Mutating a minibinder against an ADP ribosyltransferase domain-containing protein

Target, from Methanospirillum hungatei: MYLHIANIDSSFNKPDSITTERNNHFFGLGIEKAKDIIKDGAYHEPAYRSSSLDLSTAYGFAAKERDESGFCNVFMFQTPPGTKALSLGDGEYEYLMPRGEEYVVGDIFNADRFEYKHTDYGVERVTPLEKVRMILLKRVIR

Starting binder: EKVVYDENGRKVAKLVIRDDRAVLTLYNLRTGNEDRLTFPLDPDTGEPIIAVDSDEDGDLKIYKRR

In silico complex, binder last:
């Protein structure tokens, strides 16, 4: 079922939209959008910014577009406990931020290799991935 | 070599030197899964080009060493 914009806005007014844990949020964007954000040093999201607590999930979206050096772009921001953010309750640990959030670009790191380590039935697995550019964001609190 | 904990004492990040490379591990506290990012060492100092720490608010800090 798709949520309507009016329904999504009202969901942020409920008490269970307030986080209780400190979270690292990740999301991926395409090359042109990422270039614009990096050049501007800032990012304004007029809609609801979706993010995952798993870098590997965000990498999956980011890896659809790579630059000429082979890097895709993953953005990271952090939220303290008490942040207004809507958990979507899916297996990807997805959160929505309220509409109109703004971010300032911090440091940018080029990782030569990304690996995702996980445990399945007690068996440790490592999924090798490729290059990722990490763009750190700081939320602007109004 | 450097481990960062959250305000509840749980491990959230680790930065180590392995095989002449810097390996940053980010821990997903919900799943126990790990995201490992590999960076080169600074050719002039032999140290990682990034550093990790926690700030006074408990946020994970990842920054350029220079």
């Amino acid at each position: 079922m798709y949520l309507h914009i009016a329904n999504i806005d009202s969901s942020f007014n409920k008490p269970d939209s307030i986080t209780t844990e400190r979270n690292n949020h990740f999301f991926g964007l395409g090359i042109e959008k990422a270039k614009d954000i990096i050049k501007d040093g800032a990012y304004h999201e007029p809609a609801y910014r979706s993010s995952s607590l798993d870098l590997s999930t965000a990498y999956g979206f980011a890896a659809k577009e790579r630059d000429e050096s082979g890097f895709c772009n993953v953005f990271m921001f952090q939220t303290p406990p008490g942040t207004k953010a809507l958990s979507l309750g899916d297996g990807e640990y997805e959160y929505l931020m309220p509409r109109g959030e703004e971010y300032v670009v911090g440091d940018i790191f080029n990782a030569d290799r990304f690996e995702y380590k996980h445990t399945d039935y007690g068996v440790e697995r490592v999924t090798p991935l490729e290059k990722v550019r990490m763009i750190l964001l700081k939320r602007v609190i109004r | 070599e450097k481990v960062v904990y959250d305000e509840n004492g749980r491990k959230v990040a680790k930065l180590v030197i392995r095989d002449d490379r810097a390996v940053l591990t980010l821990y997903n506290l919900r799943t126990g899964n790990e995201d490992r990012l590999t960076f080169p060492l600074d050719p002039d100092t032999g140290e990682p080009i990034i550093a990790v720490d926690s700030d006074e608010d408990g946020d994970l800090k990842i920054y350029k060493r220079r």

The site consists mainly of target strands, with a helix and loops alongside. The binder's fourth strand pairs through backbone hydrogen bonds with target residues between D112 and K117. Binder side chains rest on a hydrophobic surface that includes the target's F26, L55, M76, F109, F114 and M134, while charged residues such as its E21, R22 and D54 offer polar contacts.

All structures and effects here are computed by structure prediction, and real binding may differ. Each candidate carries mutations in the binder and is compared with the template, the best design up to that point.

1. P40H+G58W has a strongly negative predicted effect. In the template, loop residue P40 only grazes the target's D112, and the backbone of G58 hydrogen-bonds to the target's R22. The candidate cannot be placed reliably on the target. Tryptophan may be too bulky for a site held by glycine, but the two mutations cannot be judged separately. The starting binder remains the template.

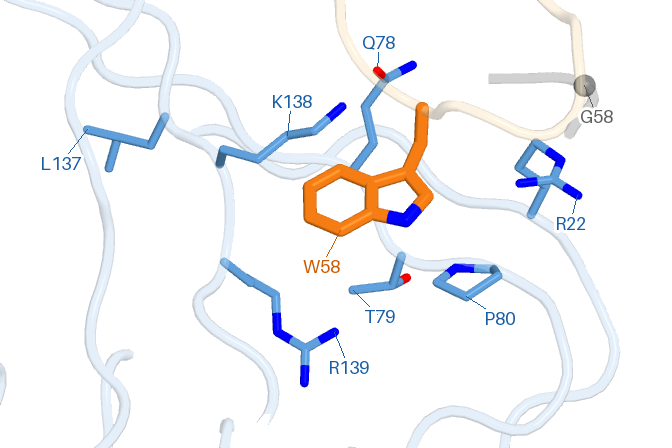
G58W, with the candidate overlaid on the earlier pose near target R22, Q78 and K138; the old side chain is gray, the new one orange and the target blue. Here and below, any dashes link polar atoms that lie close in one sampled model; only those that persist from model to model count as bonds in the text.

2. R10Q leaves predicted affinity essentially unchanged. The loop arginine forms a salt bridge with the target's E21, whereas glutamine finds no lasting contact. This ion pair appears dispensable, as is common where water competes for both charges. The template keeps R10.

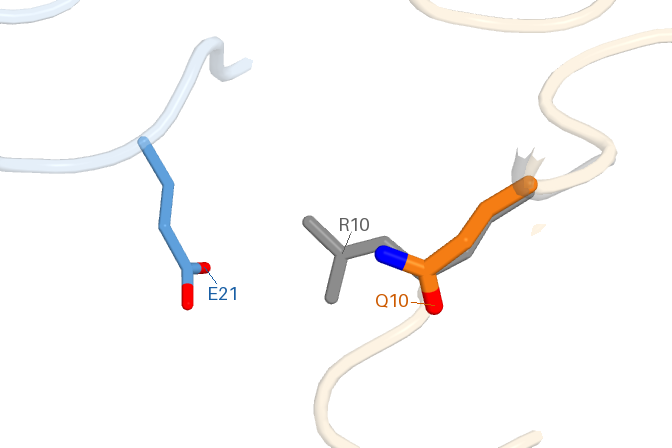
R10Q near target E21.

3. With R36Y, predicted affinity increases. Position 36, in the fourth strand, pairs with the backbone of the target's E115. Arginine lies against the target's E115 and K117, bringing two positive charges together. Tyrosine preserves the pairing and packing and also touches the target's Y116. Relief of repulsion and the broad surface of the ring probably both help. This candidate becomes the template.

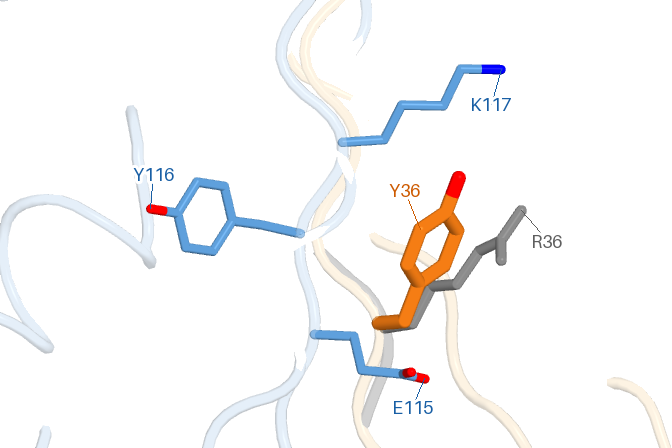
R36Y beside target E115, Y116 and K117.

4. L26F+T31S is superior by the score. In the third strand, the binder's L26 packs against the target's F26; phenylalanine extends that contact to the target's L55 and M76. Loop position 31 rests on the target's Y93 as either threonine or serine. Fuller coverage of the hydrophobic surface is a plausible cause, although neither mutation is tested alone. Both enter the template.

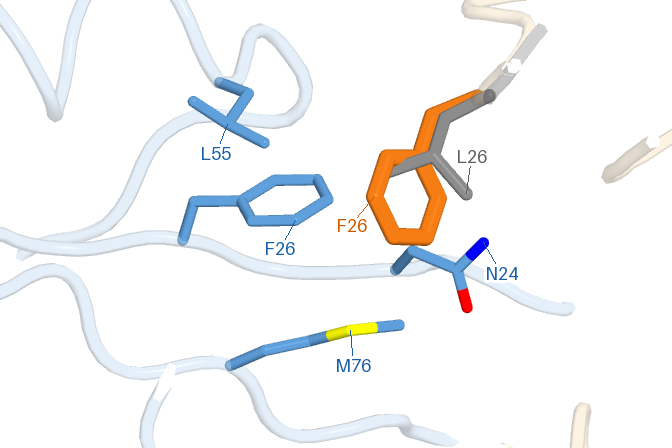
L26F among target N24, F26, L55 and M76.

5. For L37F, predicted affinity is much lower. Leucine projects from the fourth strand toward the target's L55, A111, F114 and M134. The ring additionally reaches the target's F109 and V132, and binder R21 gains a salt bridge to target D112. However, hydrogen bonds disappear between binder N33 and target D54, and between the backbones of binder T38 and target D112. The larger side chain seems to push the strand out of position, so L37 stays.

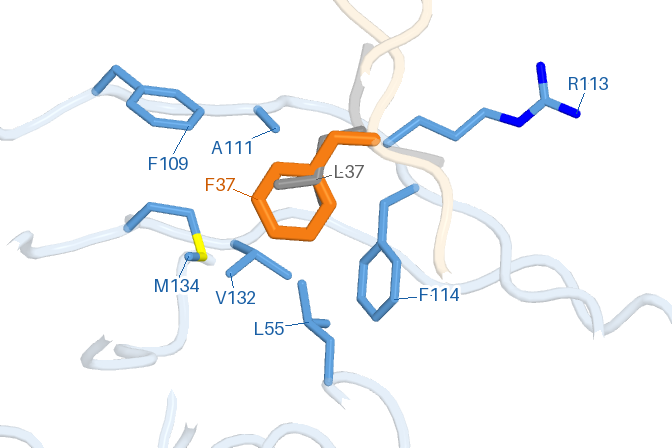
L37F among target L55, F109, A111, F114, V132 and M134.

6. N33S makes no appreciable difference to the score. In the current template, this fourth-strand asparagine hydrogen-bonds to the target's D54 and leans on its H118. Serine retains the bond but not the packing, and binder D35 loses a bond to the backbone of target S56. A small polar group appears sufficient here. The template is unchanged.

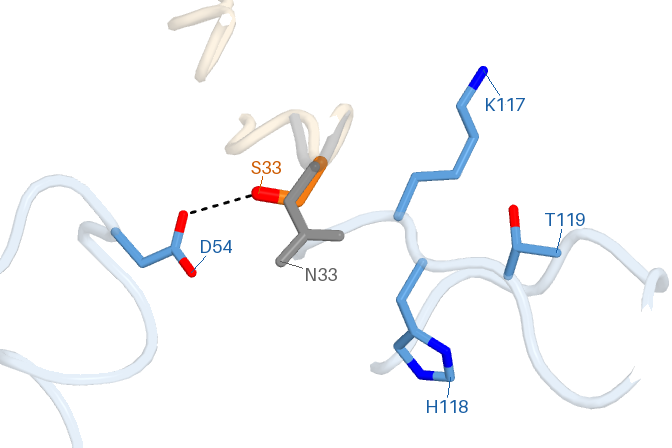
N33S near target D54 and H118.

7. The predicted effect of I49L is positive. Neither side chain makes a persistent target contact from this loop position. Elsewhere, binder L37 gains packing against the target's V132, which might reflect a small adjustment within the binder, but the contacts do not establish a cause. The template now carries R36Y+L26F+T31S+I49L.

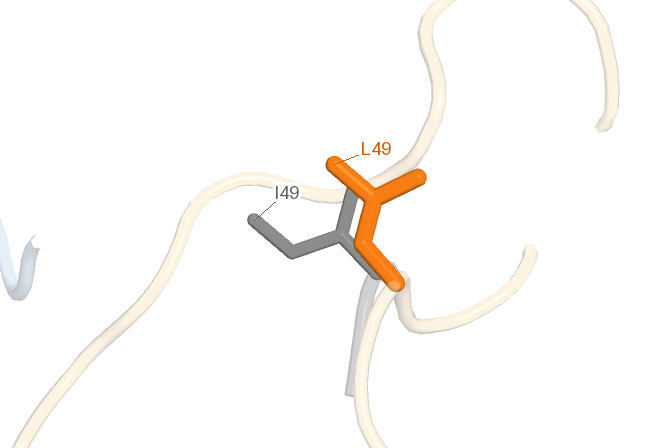
I49L, with no target residue close enough to be drawn.

8. F26L+R30F is inferior by the score. The binder's F26 now covers the target's F26, L55, M76 and M134, and leucine retains only the contact with F26. In the binder's loop, R30 forms a salt bridge to the target's E21 and rests on its Y93; phenylalanine instead packs against the target's E21, L53 and Y93. Either the reduced hydrophobic coverage or the lost ion pair could be responsible. Neither mutation is kept.

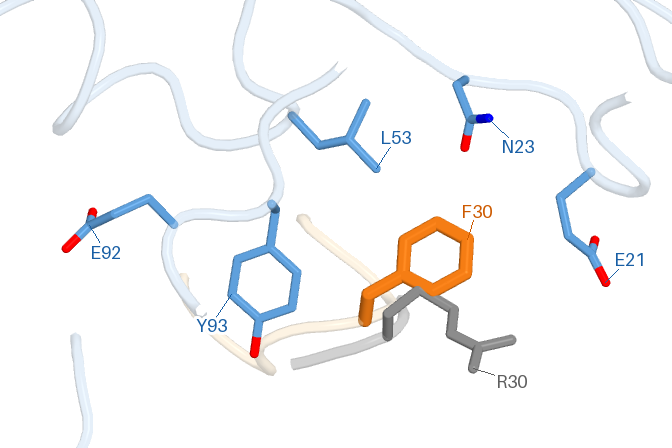
R30F near target E21, L53 and Y93.

9. D35S has a neutral predicted effect. The fourth-strand aspartate hydrogen-bonds to the backbone of the target's L55 and S56, but sits near the like charge of its D54. Serine gives up both the bonds and the repulsion, which may offset each other, and still packs against the target's L55 and F114. Among nearby shifts, contact with target Y116 passes from binder Y36 to N33. The template retains D35.

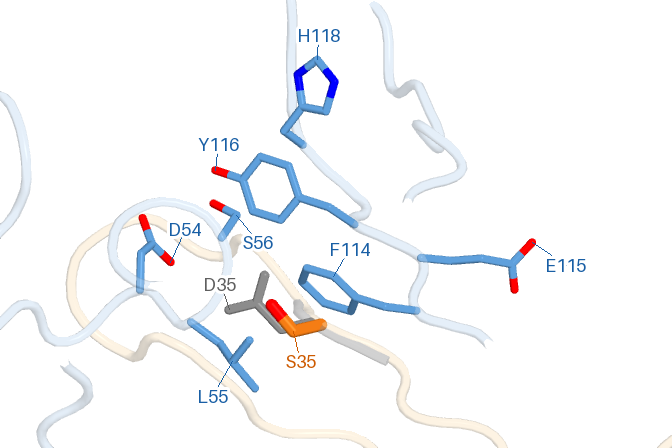
D35S beside target D54, L55, S56 and F114.

10. Predicted affinity decreases with Y36K. Lysine maintains the backbone pairing and packing with the target's E115 but loses the tyrosine's contacts with its Y116 and K117. Added packing by binder N28 and D35 does not compensate. As with the original arginine, a flexible, positive side chain appears to suit this surface less well than a neutral ring. Y36 stays.

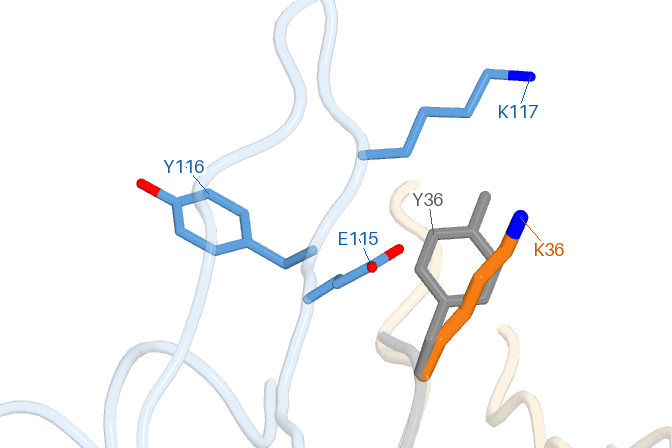
Y36K beside target E115, Y116 and K117.

11. D59N is level with the template by the score. In the sixth strand, aspartate forms a salt bridge with the target's R22 and packs against its Q78. Asparagine replaces the ion pair with a hydrogen bond and loses the packing. A neutral polar partner for the arginine seems adequate, but offers no advantage and is not adopted.

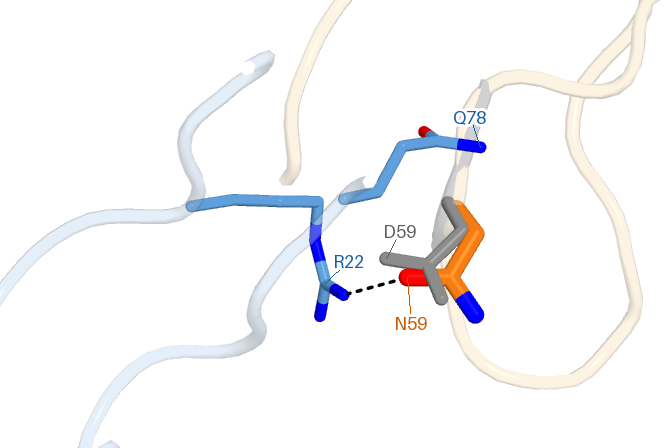
D59N near target R22 and Q78.

12. With S31G, predicted affinity falls sharply. Serine rests on the target's Y93, which glycine hardly reaches. Binder F26 also loses contact with target M134, and binder I62 with target M76, while binder D55 and D59 gain salt bridges to target K138. These distant changes suggest a shifted binder, perhaps because glycine removes a support and loosens the loop. S31 is retained.

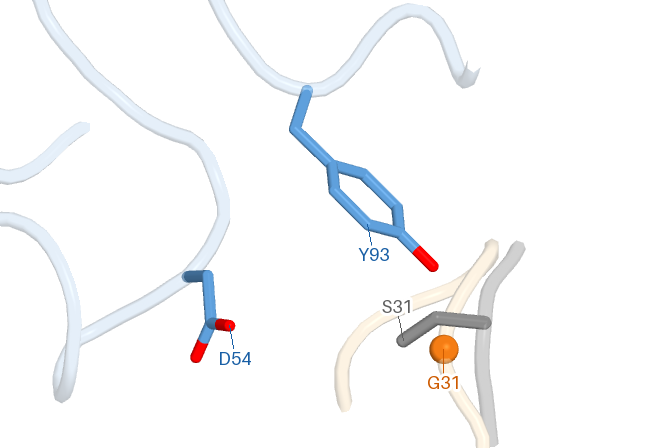
S31G near target D54 and Y93.

13. E34N is far inferior by the score. Both residues pair with the backbone of the target's K117, and the other change is that binder R21 approaches the like charge of target R113. These contacts do not readily explain so large an effect. Asparagine's low preference for strands, or the loss of a negative charge near the lysine, may contribute. The template keeps E34.

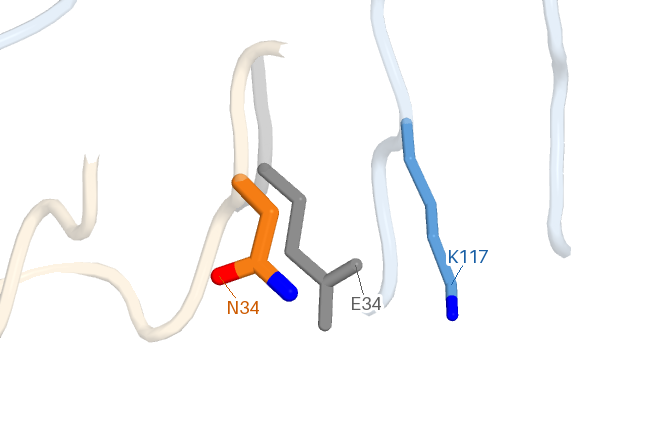
E34N beside target K117.

14. The predicted effect of L60F is negative. This sixth-strand leucine engages the target through a backbone hydrogen bond to Q78. Phenylalanine keeps that bond and adds packing against the target's M76, but binder D59 loses its contact with target Q78. The ring may disturb the seating of the strand, and L60 remains.

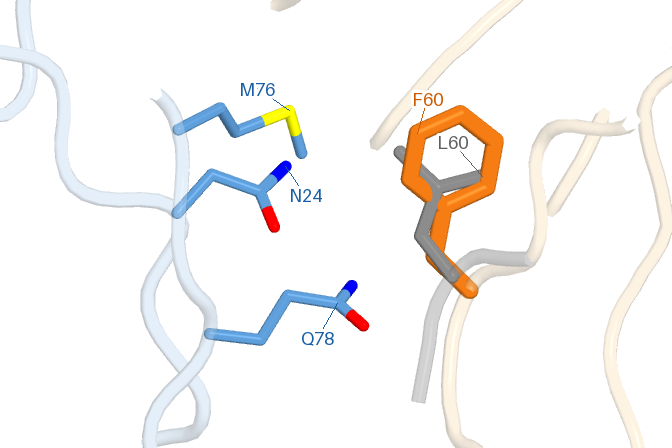
L60F near target N24, M76 and Q78.

15. L37I lowers predicted affinity greatly. Isoleucine keeps the target's A111 and F114 and gains F109, but loses L55, V132 and M134. Binder F39 and I62 also lose packing, while new contacts form at the target's R22 and N24. Isoleucine matches leucine in size but branches closer to the backbone, so this result and L37F together suggest that the site requires leucine's particular shape. The template is unchanged.

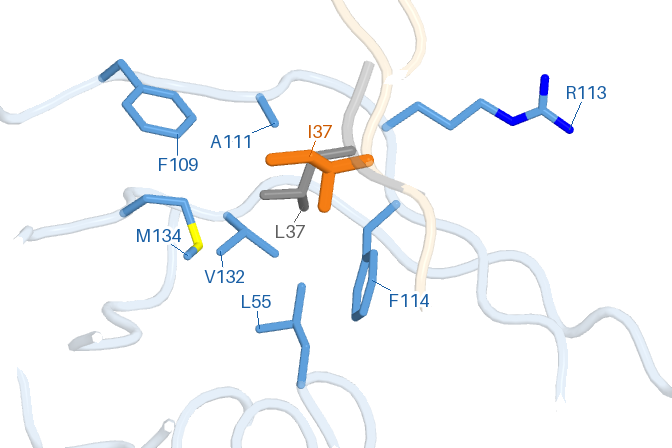
L37I among target L55, F109, A111, F114, V132 and M134.

16. For R30F+D59N, predicted affinity is about the same. Phenylalanine again exchanges the salt bridge to target E21 for packing across the target's E21, L53 and Y93, and asparagine again hydrogen-bonds to target R22. Since D59N alone is neutral, R30F probably is too, which points to F26L as the likelier cause of the decline in candidate 8. Neither mutation is carried forward.

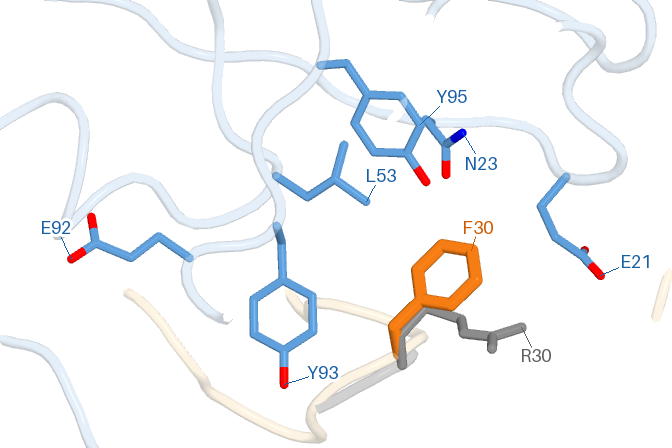
R30F near target E21, L53, Y93 and Y95.

17. L60H has a strongly negative predicted effect. The backbone bond to the target's Q78 persists, and histidine comes to rest against the target's R22. As with L60F, binder D59 no longer packs against target Q78. Both rings appear to fit less well than leucine, and the polarity of histidine may add to the cost. L60 stays.

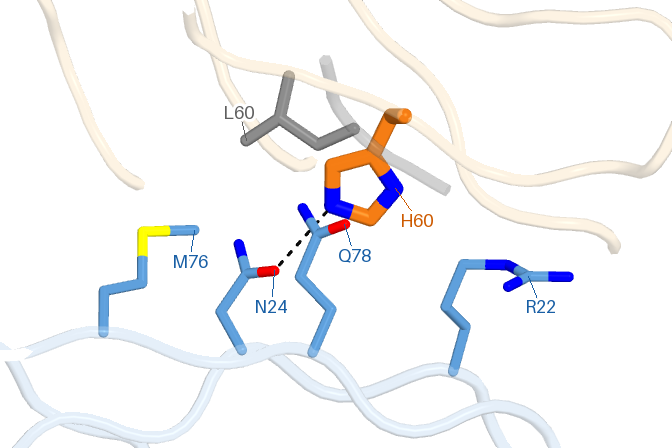
L60H near target R22, N24, M76 and Q78.

18. Predicted affinity is far lower for D35E. Glutamate keeps the aspartate's contacts, adds a hydrogen bond to the target's S56, and packs against its D54 and Y116. It thus presses a negative charge against target D54, which loses its bond to binder N33. Because the smaller serine is tolerated, crowding and repulsion probably outweigh the added contacts. The template keeps D35.

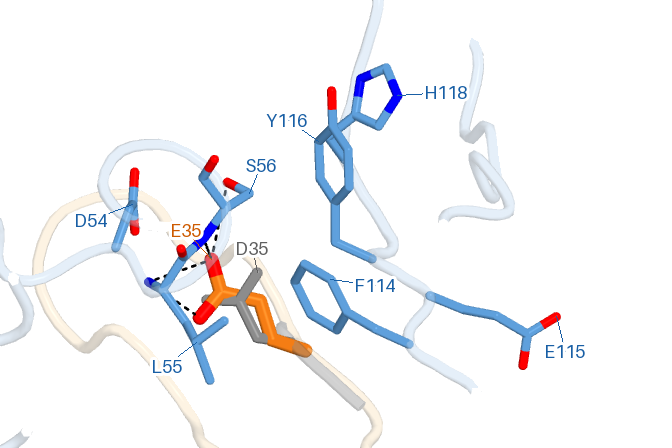
D35E beside target D54, L55, S56, F114 and Y116.

19. R30Y leaves the score essentially where it was. Like phenylalanine, tyrosine gives up the salt bridge and lies across the target's E21, L53 and Y93. This loop position appears to accept either an ion pair or aromatic packing, and R30 is retained.

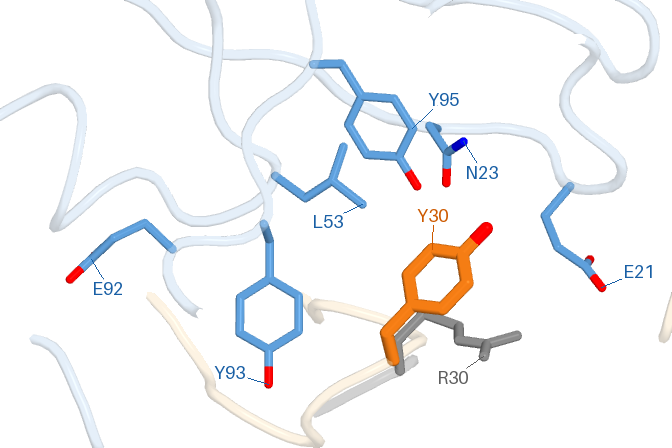
R30Y near target E21, L53, Y93 and Y95.

The best design is candidate 7, which carries L26F+T31S+R36Y+I49L. It is far superior to the starting binder by the score, and its interface is predicted with confidence.

Final binder: EKVVYDENGRKVAKLVIRDDRAVLTFYNLRSGNEDYLTFPLDPDTGEPLIAVDSDEDGDLKIYKRR

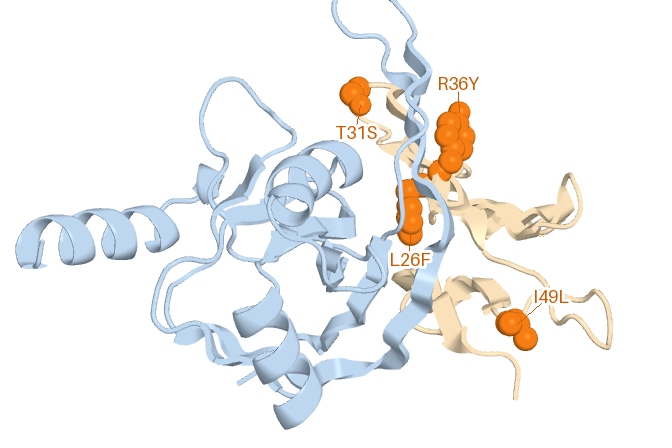
The whole final complex, with the target pale blue, the binder pale orange and the side chains that differ from the start shown as orange spheres.

The predictions favor a binder whose fourth strand pairs with the edge of the target's sheet and whose side chains fit the adjacent hydrophobic surface closely. Leucine is preferred at binder position 37, facing the target's L55, F114 and M134, and phenylalanine probably at 26. Binder F39, I50 and I62 pack around the target's F109, although alternatives there are untested. Along the paired strand, the predictions favor tyrosine over a positive residue at 36, glutamate over asparagine at 34, and a short side chain at 35, beside the target's D54.

Elsewhere in the binder, they favor serine over glycine at 31, against the target's Y93, and leucine at 60 and 49, the latter for unclear reasons. Positions 10, 30, 33 and 59 tolerate the substitutions tried, even where a salt bridge is lost. The changes to avoid are extra bulk or altered branching at 37, rings at 60, a longer acid at 35, and the combination P40H+G58W. On this target, added contacts do not ensure higher predicted affinity, especially when neighboring contacts are disturbed.